# Shaping a minibinder to a bacterial glycosyltransferase-like domain

The surface covered by the binder was mostly loops, where hydrophobic side chains and exposed backbone lay beside lysine and arginine. It belonged to a bacterial glycosyltransferase subfamily 4-like N-terminal domain-containing protein. The binder, a helical chain of 91 residues, met it mainly through helices 1 and 4.

Target sequence: MTRMKIILATPLYPPDIAQPAAYIKELARRLSHSHTVTVIAYARAPEEVSGVTILTISKRKPILFRLFLYTKMLWHAVKTTDVLLTENGASVALPAIIVSLFLRKPLVLHLGDMPAHTRDRHRFVYKIIEQWVCRRAHTIITDMPHDKPEILPFTAVDTAKTARYEASWNAHLALLNSAFQRYATPH

Starting binder: SEFDFLLDVFEAINERYRELKRRNGGRDLSPEQRERFFRWLRRELRRLYRRGYIDDDDFRRLMRYARAFRRGDDDALFAAMAYLYELIEGA

In silico complex, binder last:
Amino acid sequence: MTRMKIILATPLYPPDIAQPAAYIKELARRLSHSHTVTVIAYARAPEEVSGVTILTISKRKPILFRLFLYTKMLWHAVKTTDVLLTENGASVALPAIIVSLFLRKPLVLHLGDMPAHTRDRHRFVYKIIEQWVCRRAHTIITDMPHDKPEILPFTAVDTAKTARYEASWNAHLALLNSAFQRYATPH
Amino acid sequence: SEFDFLLDVFEAINERYRELKRRNGGRDLSPEQRERFFRWLRRELRRLYRRGYIDDDDFRRLMRYARAFRRGDDDALFAAMAYLYELIEGA
């Protein structure tokens, strides 16, 4: 398996307790055994992971300014990367679309079970961004039905730490690494 | 602003939960801790609702998560946090 440079773009990262935060930290930890991993998040005091570079932008900045700073940081990181993985969320998906399109880098989308709920005045824009990132993504990680030909299951990856926890993570990583090898050839 | 208020609540939930877990040495929260947390969280959600920052559907969903957390389901709280953050991104 070829060692690769991987960027993980997420709006949430520990100490945030929301579901996608724990997934990204654990994914970063496991991928770092075989790859060079950088996480780019909106955070103030991110939890450290040995061997993983973590870059942050404060959530407290004005929305357009923090989007600009995040996009700039993502751009510089992705210029020299093999694969970009993004969580679903307008604050990272929009930068990921822009950066992956212009730098011609493979994009993987994690589309979790999170409802695409938003307030009425923003619902339309949020849906458009989600549709756009789904179209741009080479591979989508989801348990939901989707039209995209490259779907990776997410089931049982971040459930309770049972005997199946390690097996589910190993299966998830095997599928993800296989996708990385197929789609990490830039043009 | 709506964004700042929602983010303040989001971060307060983070801080309160993590402090309780730290005090417990990483062990599960007691029924008494969950009840006190729930009463505080319900009050915060009611404030968001009264200010118009969350609608009826948001409030019902967040309260459903909060009640599940009271019953011992920490994953429900983590889902509530993810839901709340989506509202923040739309603010």

All structures here were modeled, so every effect on binding is a prediction, not a measurement.

## 1. Y85F and L87E

We begin on binder helix 4, where Y85 rested against target P11, L12 and K59, and L87 had no steady partner. Predicted binding was reduced. F85 kept those neighbors and E87 formed a salt bridge with target R123, so the contacts did not explain the loss.

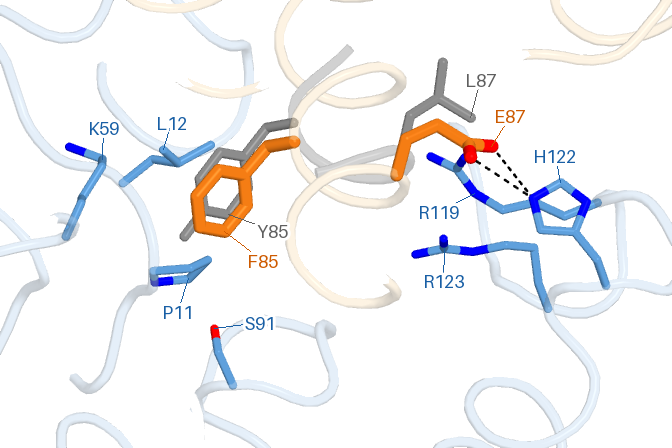
Y85F and L87E near target P11, L12, K59 and R123, with old side chains gray, new ones orange and target residues blue. In every panel, a dashed line is a polar contact in that particular model; the text counts only contacts that most of the models share.

## 2. D8V, E89I and A91K

Binder D8 paired with target R60, E89 hydrogen-bonded to target S91 and the A90 backbone, and A91 had no steady contact. The variant was predicted to impair binding severely. It could not be placed reliably on the target, perhaps because hydrophobic side chains had replaced acids with polar partners.

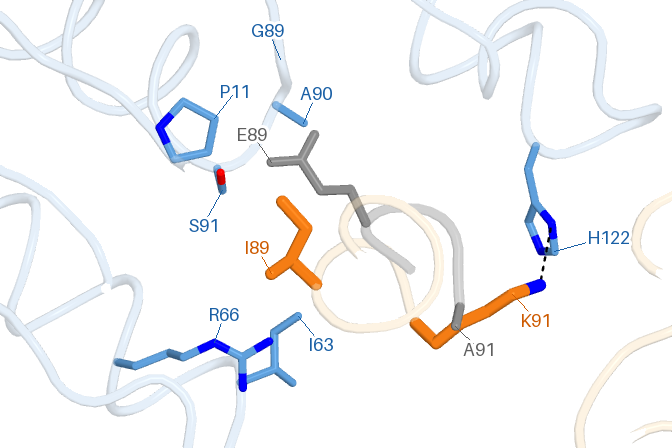
E89I and A91K near target G89, A90, S91 and H122.

## 3. F3Y, D58E and G90Q

Binder F3 lay against target R66, while D58 and G90 only grazed target R119 and H122, respectively. The result was a predicted gain, and this variant became the working design.

Y3 kept the ring contact and added hydrogen bonds to target R66 and the K59 backbone. The longer E58 reached target R119 for a salt bridge. Q90, unlike glycine, had a side chain to offer, and hydrogen-bonded to the backbone of target H117 and R119. Any of these could have contributed.

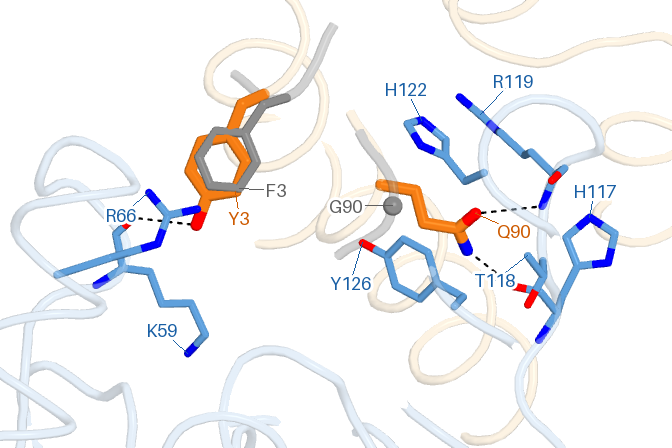
G90Q and F3Y among target K59, R66, H117, R119 and H122.

## 4. F10Y and E11D

On binder helix 1, F10 touched target L12 and E11 paired with target R60. Predicted binding was essentially unchanged, and the working design stayed. Y10 hydrogen-bonded to target D16 and D11 kept the salt bridge, but binder D4 lost its own bridge to R60, possibly offsetting any benefit.

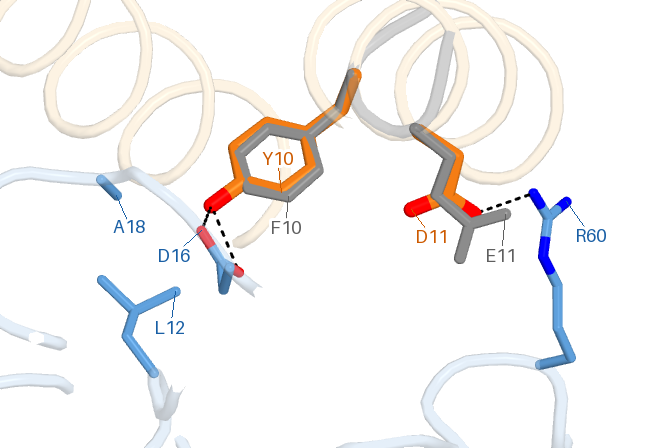
F10Y and E11D beside target L12, D16 and R60.

## 5. R18Y and E89M

Binder R18 lay against target P15 and I17 and paired with E47; binder E89 hydrogen-bonded to target S91. A large predicted loss followed. Y18 bonded to the target P15 backbone but gave up the salt bridge, and M89 made only glancing contact. Losing either polar interaction could have been responsible.

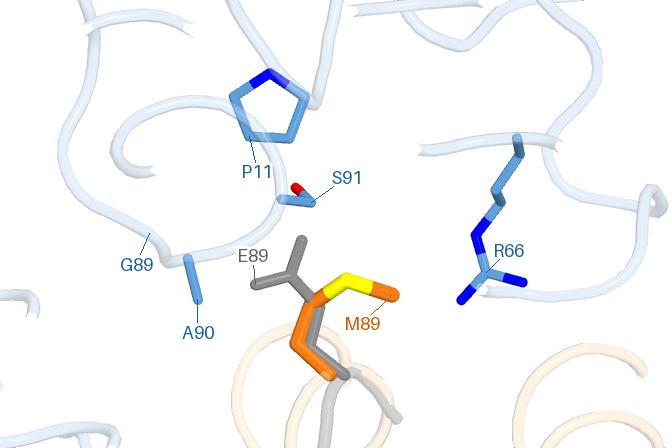
E89M near target R66, A90 and S91.

## 6. Y3R, E58Q and L77A

Binder Y3 engaged target K59 and R66, E58 paired with target R119, and L77 covered target I17. These substitutions were expected to reduce affinity sharply. R3 kept the backbone bond to K59 but brought positive charge near R66, while Q58 and A77 lost steady contact. Repulsion and lost contacts probably added up.

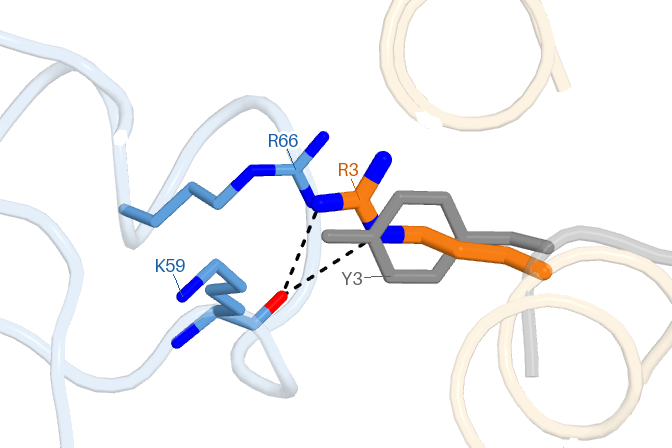
Y3R beside target K59 and R66.

## 7. L7T, Y83L and E86L

Binder L7 sat against target K59 and R60, Y83 touched target H117, and E86 bonded to that histidine's backbone. Predicted binding was greatly reduced. L83 still met H117, but the smaller T7 lost K59, and L86 traded the hydrogen bond for contact with target M114 and P115, apparently a poor exchange.

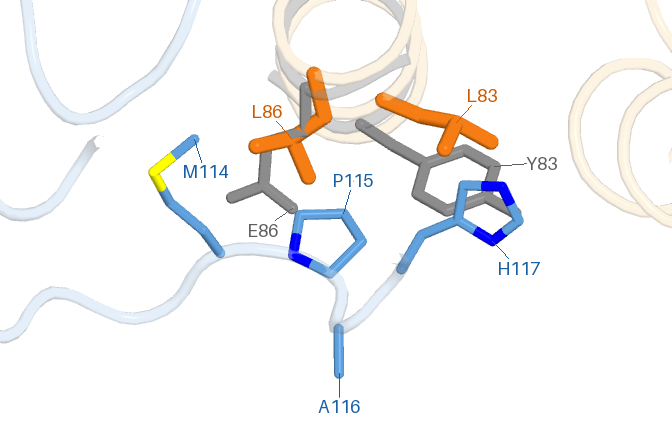
E86L and Y83L along target M114, P115, A116 and H117.

## 8. L7W, K21Y and A79Q

Binder L7 contacted target K59 and R60, K21 had no steady partner, and A79 brushed target Q19. This combination was predicted to impair binding markedly. W7 kept both neighbors, and Y21 and Q79 added little. Binder Y85 lost target K59, suggesting that the bulky tryptophan disturbed nearby packing.

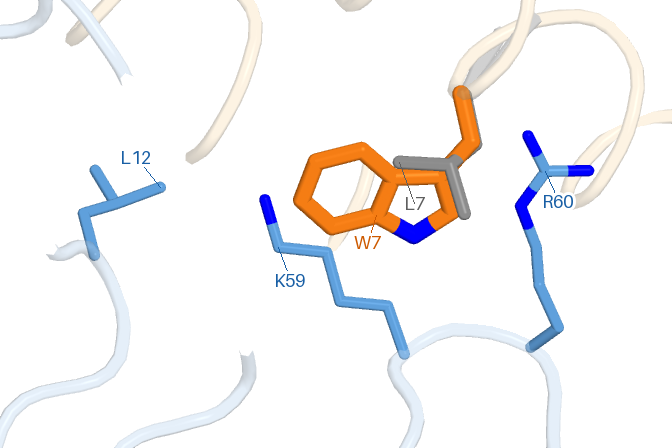
W7, from the L7W substitution, near target L12, K59 and R60.

## 9. D4E, L7Q and Y17F

Binder D4 paired with target R60, L7 lay against K59 and R60 of the target, and Y17 touched target I17. The predicted loss was large. No trustworthy bound arrangement emerged, leaving no contacts from which to read a cause.

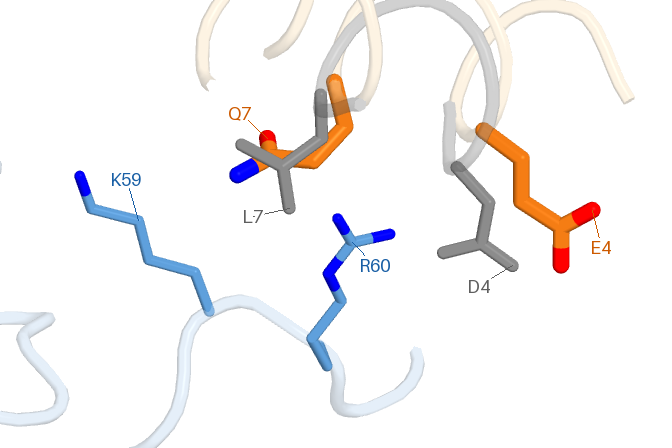
L7Q and D4E beside target K59 and R60.

## 10. E15D and E86Q

Binder E15 had no steady partner, and E86 bonded to the target H117 backbone. The pair was expected to enhance affinity and was carried into the working design.

D15 formed a salt bridge with target R44, which binder E11 also contacted. Q86 kept the backbone bond and added contact with target A116. The shorter acid may have suited R44, and a neutral amide can bond to backbone without the cost of burying a charge, though neither substitution was tested alone.

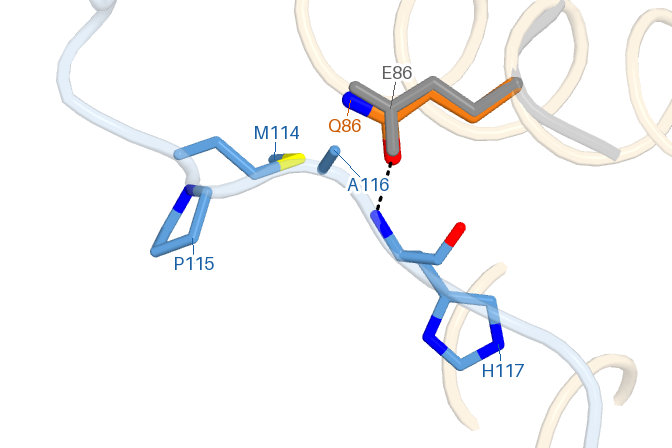
E86Q along target M114, P115, A116 and H117.

## 11. L7Y, Y83L and Q86I

Binder L7 met target K59 and R60, Y83 met target M114 and H117, and Q86 bonded to the H117 backbone. Here the variant brought a predicted loss. Y7 kept its neighbors, but L83 lost steady contact and I86 could not make the hydrogen bond. A loosened hold on this loop was a plausible cause.

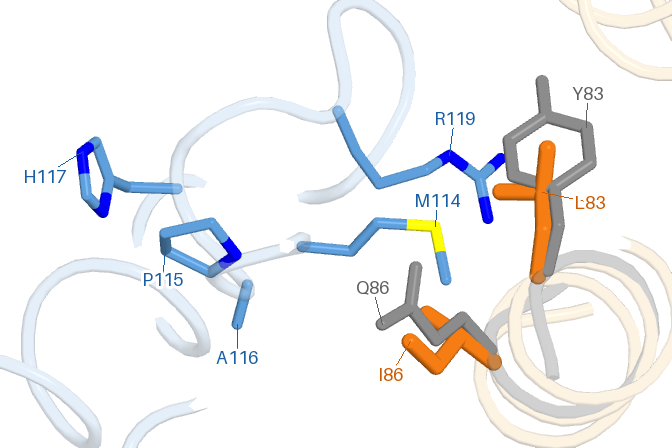
Q86I and Y83L near target M114, A116 and H117.

## 12. Y85K and A91V

Binder Y85 spanned target P11, L12 and K59, while A91 skimmed target R121. Expected affinity fell steeply. K85 retained only L12, and V91 made marginal contacts. A flexible, charged chain probably could not replace the ring's broad surface.

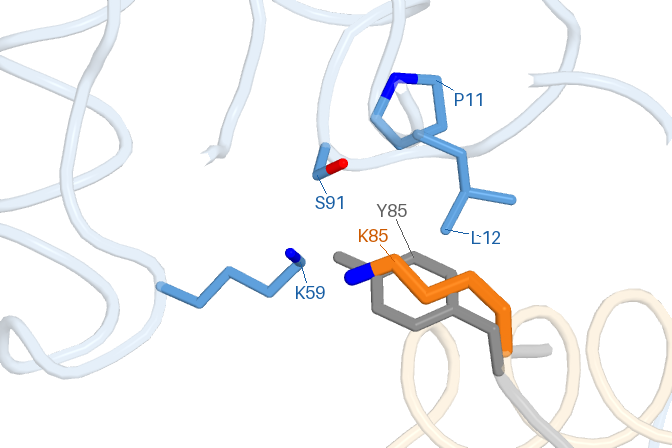
Y85K near target P11, L12 and K59.

## 13. Y3L and E89L

Binder Y3 hydrogen-bonded to target K59 and R66, and E89 to target S91. Predicted binding was much reduced. The binder shifted, with L3 scarcely reaching the target and L89 touching S91 without a hydrogen bond. The original polar groups likely helped hold it in register.

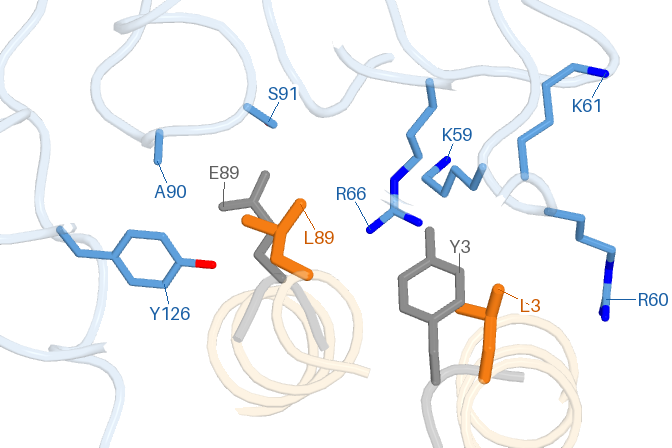
E89L and Y3L near target K59, R66 and S91.

## 14. D8E and Y17M

Binder D8 paired with target R60, and Y17 leaned on target I17. Though chemically mild, the substitutions were predicted to impair binding strongly. M17 still touched I17, but E8 lost the salt bridge, as did binder D4. The acids around R60 may have depended on precise reach.

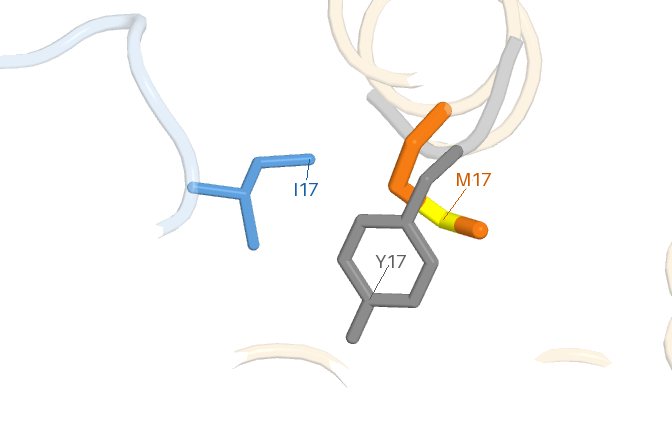
Y17M beside target I17.

## 15. Y3R, E11D and Q90R

Binder Y3 engaged target K59 and R66, E11 bridged target R44 and R60, and Q90 bonded to the backbone of target H117 and R119. The variant was expected to reduce affinity. D11 kept only R60, while R3 approached target R66 and R90 approached target R119 and R121. Like charges probably repelled at both sites.

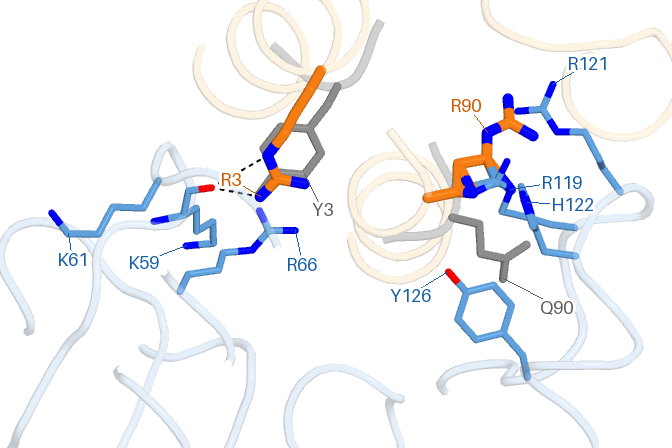
Q90R and Y3R among target K59, R66, R119 and R121.

## 16. L7V, A79T and E89L

Binder L7 touched target K59 and R60, A79 grazed target Q19 and M114, and E89 bonded to target S91. A substantial predicted loss resulted. T79 gained target P115, but V7 lost K59 and L89 lacked the bond to S91, losses that likely outweighed the new contact.

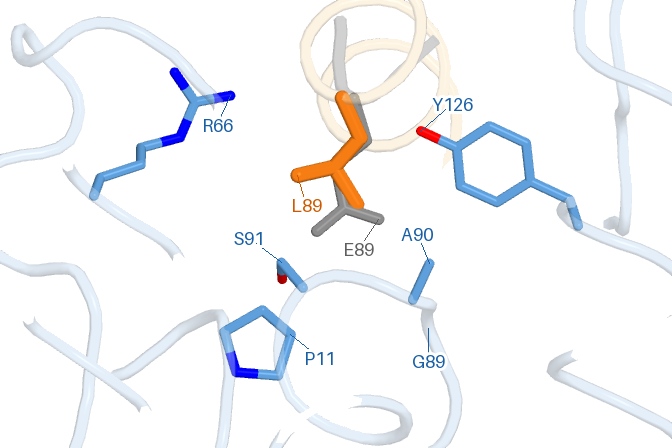
E89L near target A90, S91 and Y126.

## 17. L7Q, E89S and A91Q

Binder L7 rested on target K59 and R60, E89 bonded to target S91, and A91 brushed target R121. Predicted binding dropped sharply. Q7 kept its neighbors, whereas S89 and Q91 made only faint contact. Serine was polar but probably too short to stand in for glutamate.

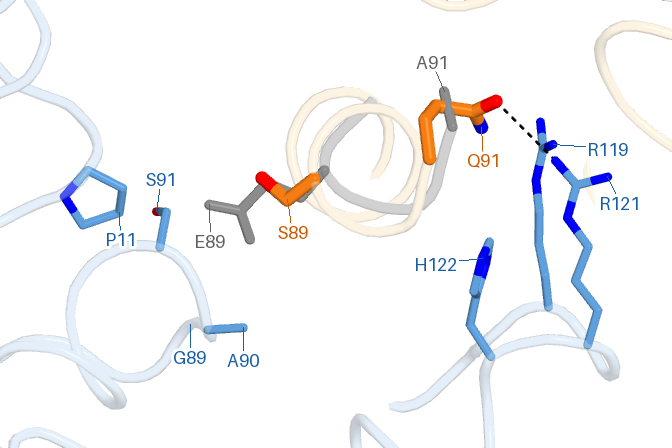
E89S and A91Q near target S91, R119 and R121.

## What the target wants

The best design was variant 10, carrying F3Y, E15D, D58E, E86Q and G90Q, with a large predicted gain over the start and a confidently modeled interface.

Final binder: SEYDFLLDVFEAINDRYRELKRRNGGRDLSPEQRERFFRWLRRELRRLYRRGYIDDDEFRRLMRYARAFRRGDDDALFAAMAYLYQLIEQA

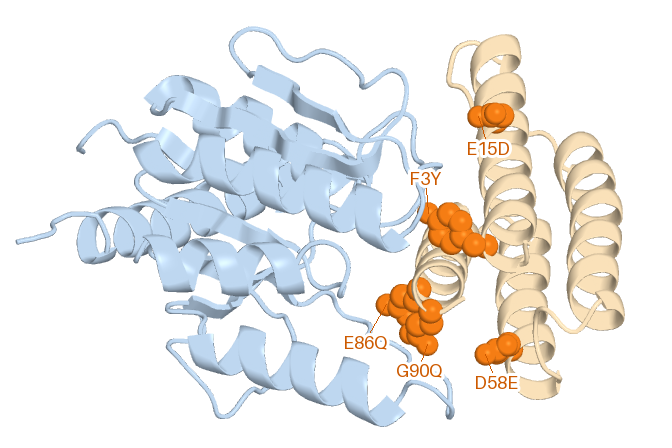
The whole final complex, with the target pale blue, the binder pale orange and side chains that differ from the start as orange spheres.

The predictions favored acids facing the target's arginines: binder D4, D8 and E11 at R60, E11 and D15 at R44, and E58 at R119. Binder R18 supplied the opposite charge for target E47.

They also favored hydrophobic cover, with binder Y17, L77, F78 and M81 around target I17, and F10 and Y85 on target L12. Hydrogen bonds came from tyrosine at binder position 3, glutamate at 89, and glutamines at 86 and 90 facing exposed target backbone.

Every variant that replaced binder L7 or E89 had reduced predicted binding, although other substitutions always came along. The predictions argued for keeping both, and against placing positive charge beside the target's arginines or trading hydrogen-bonding side chains at positions 3, 86 and 89 for purely hydrophobic ones.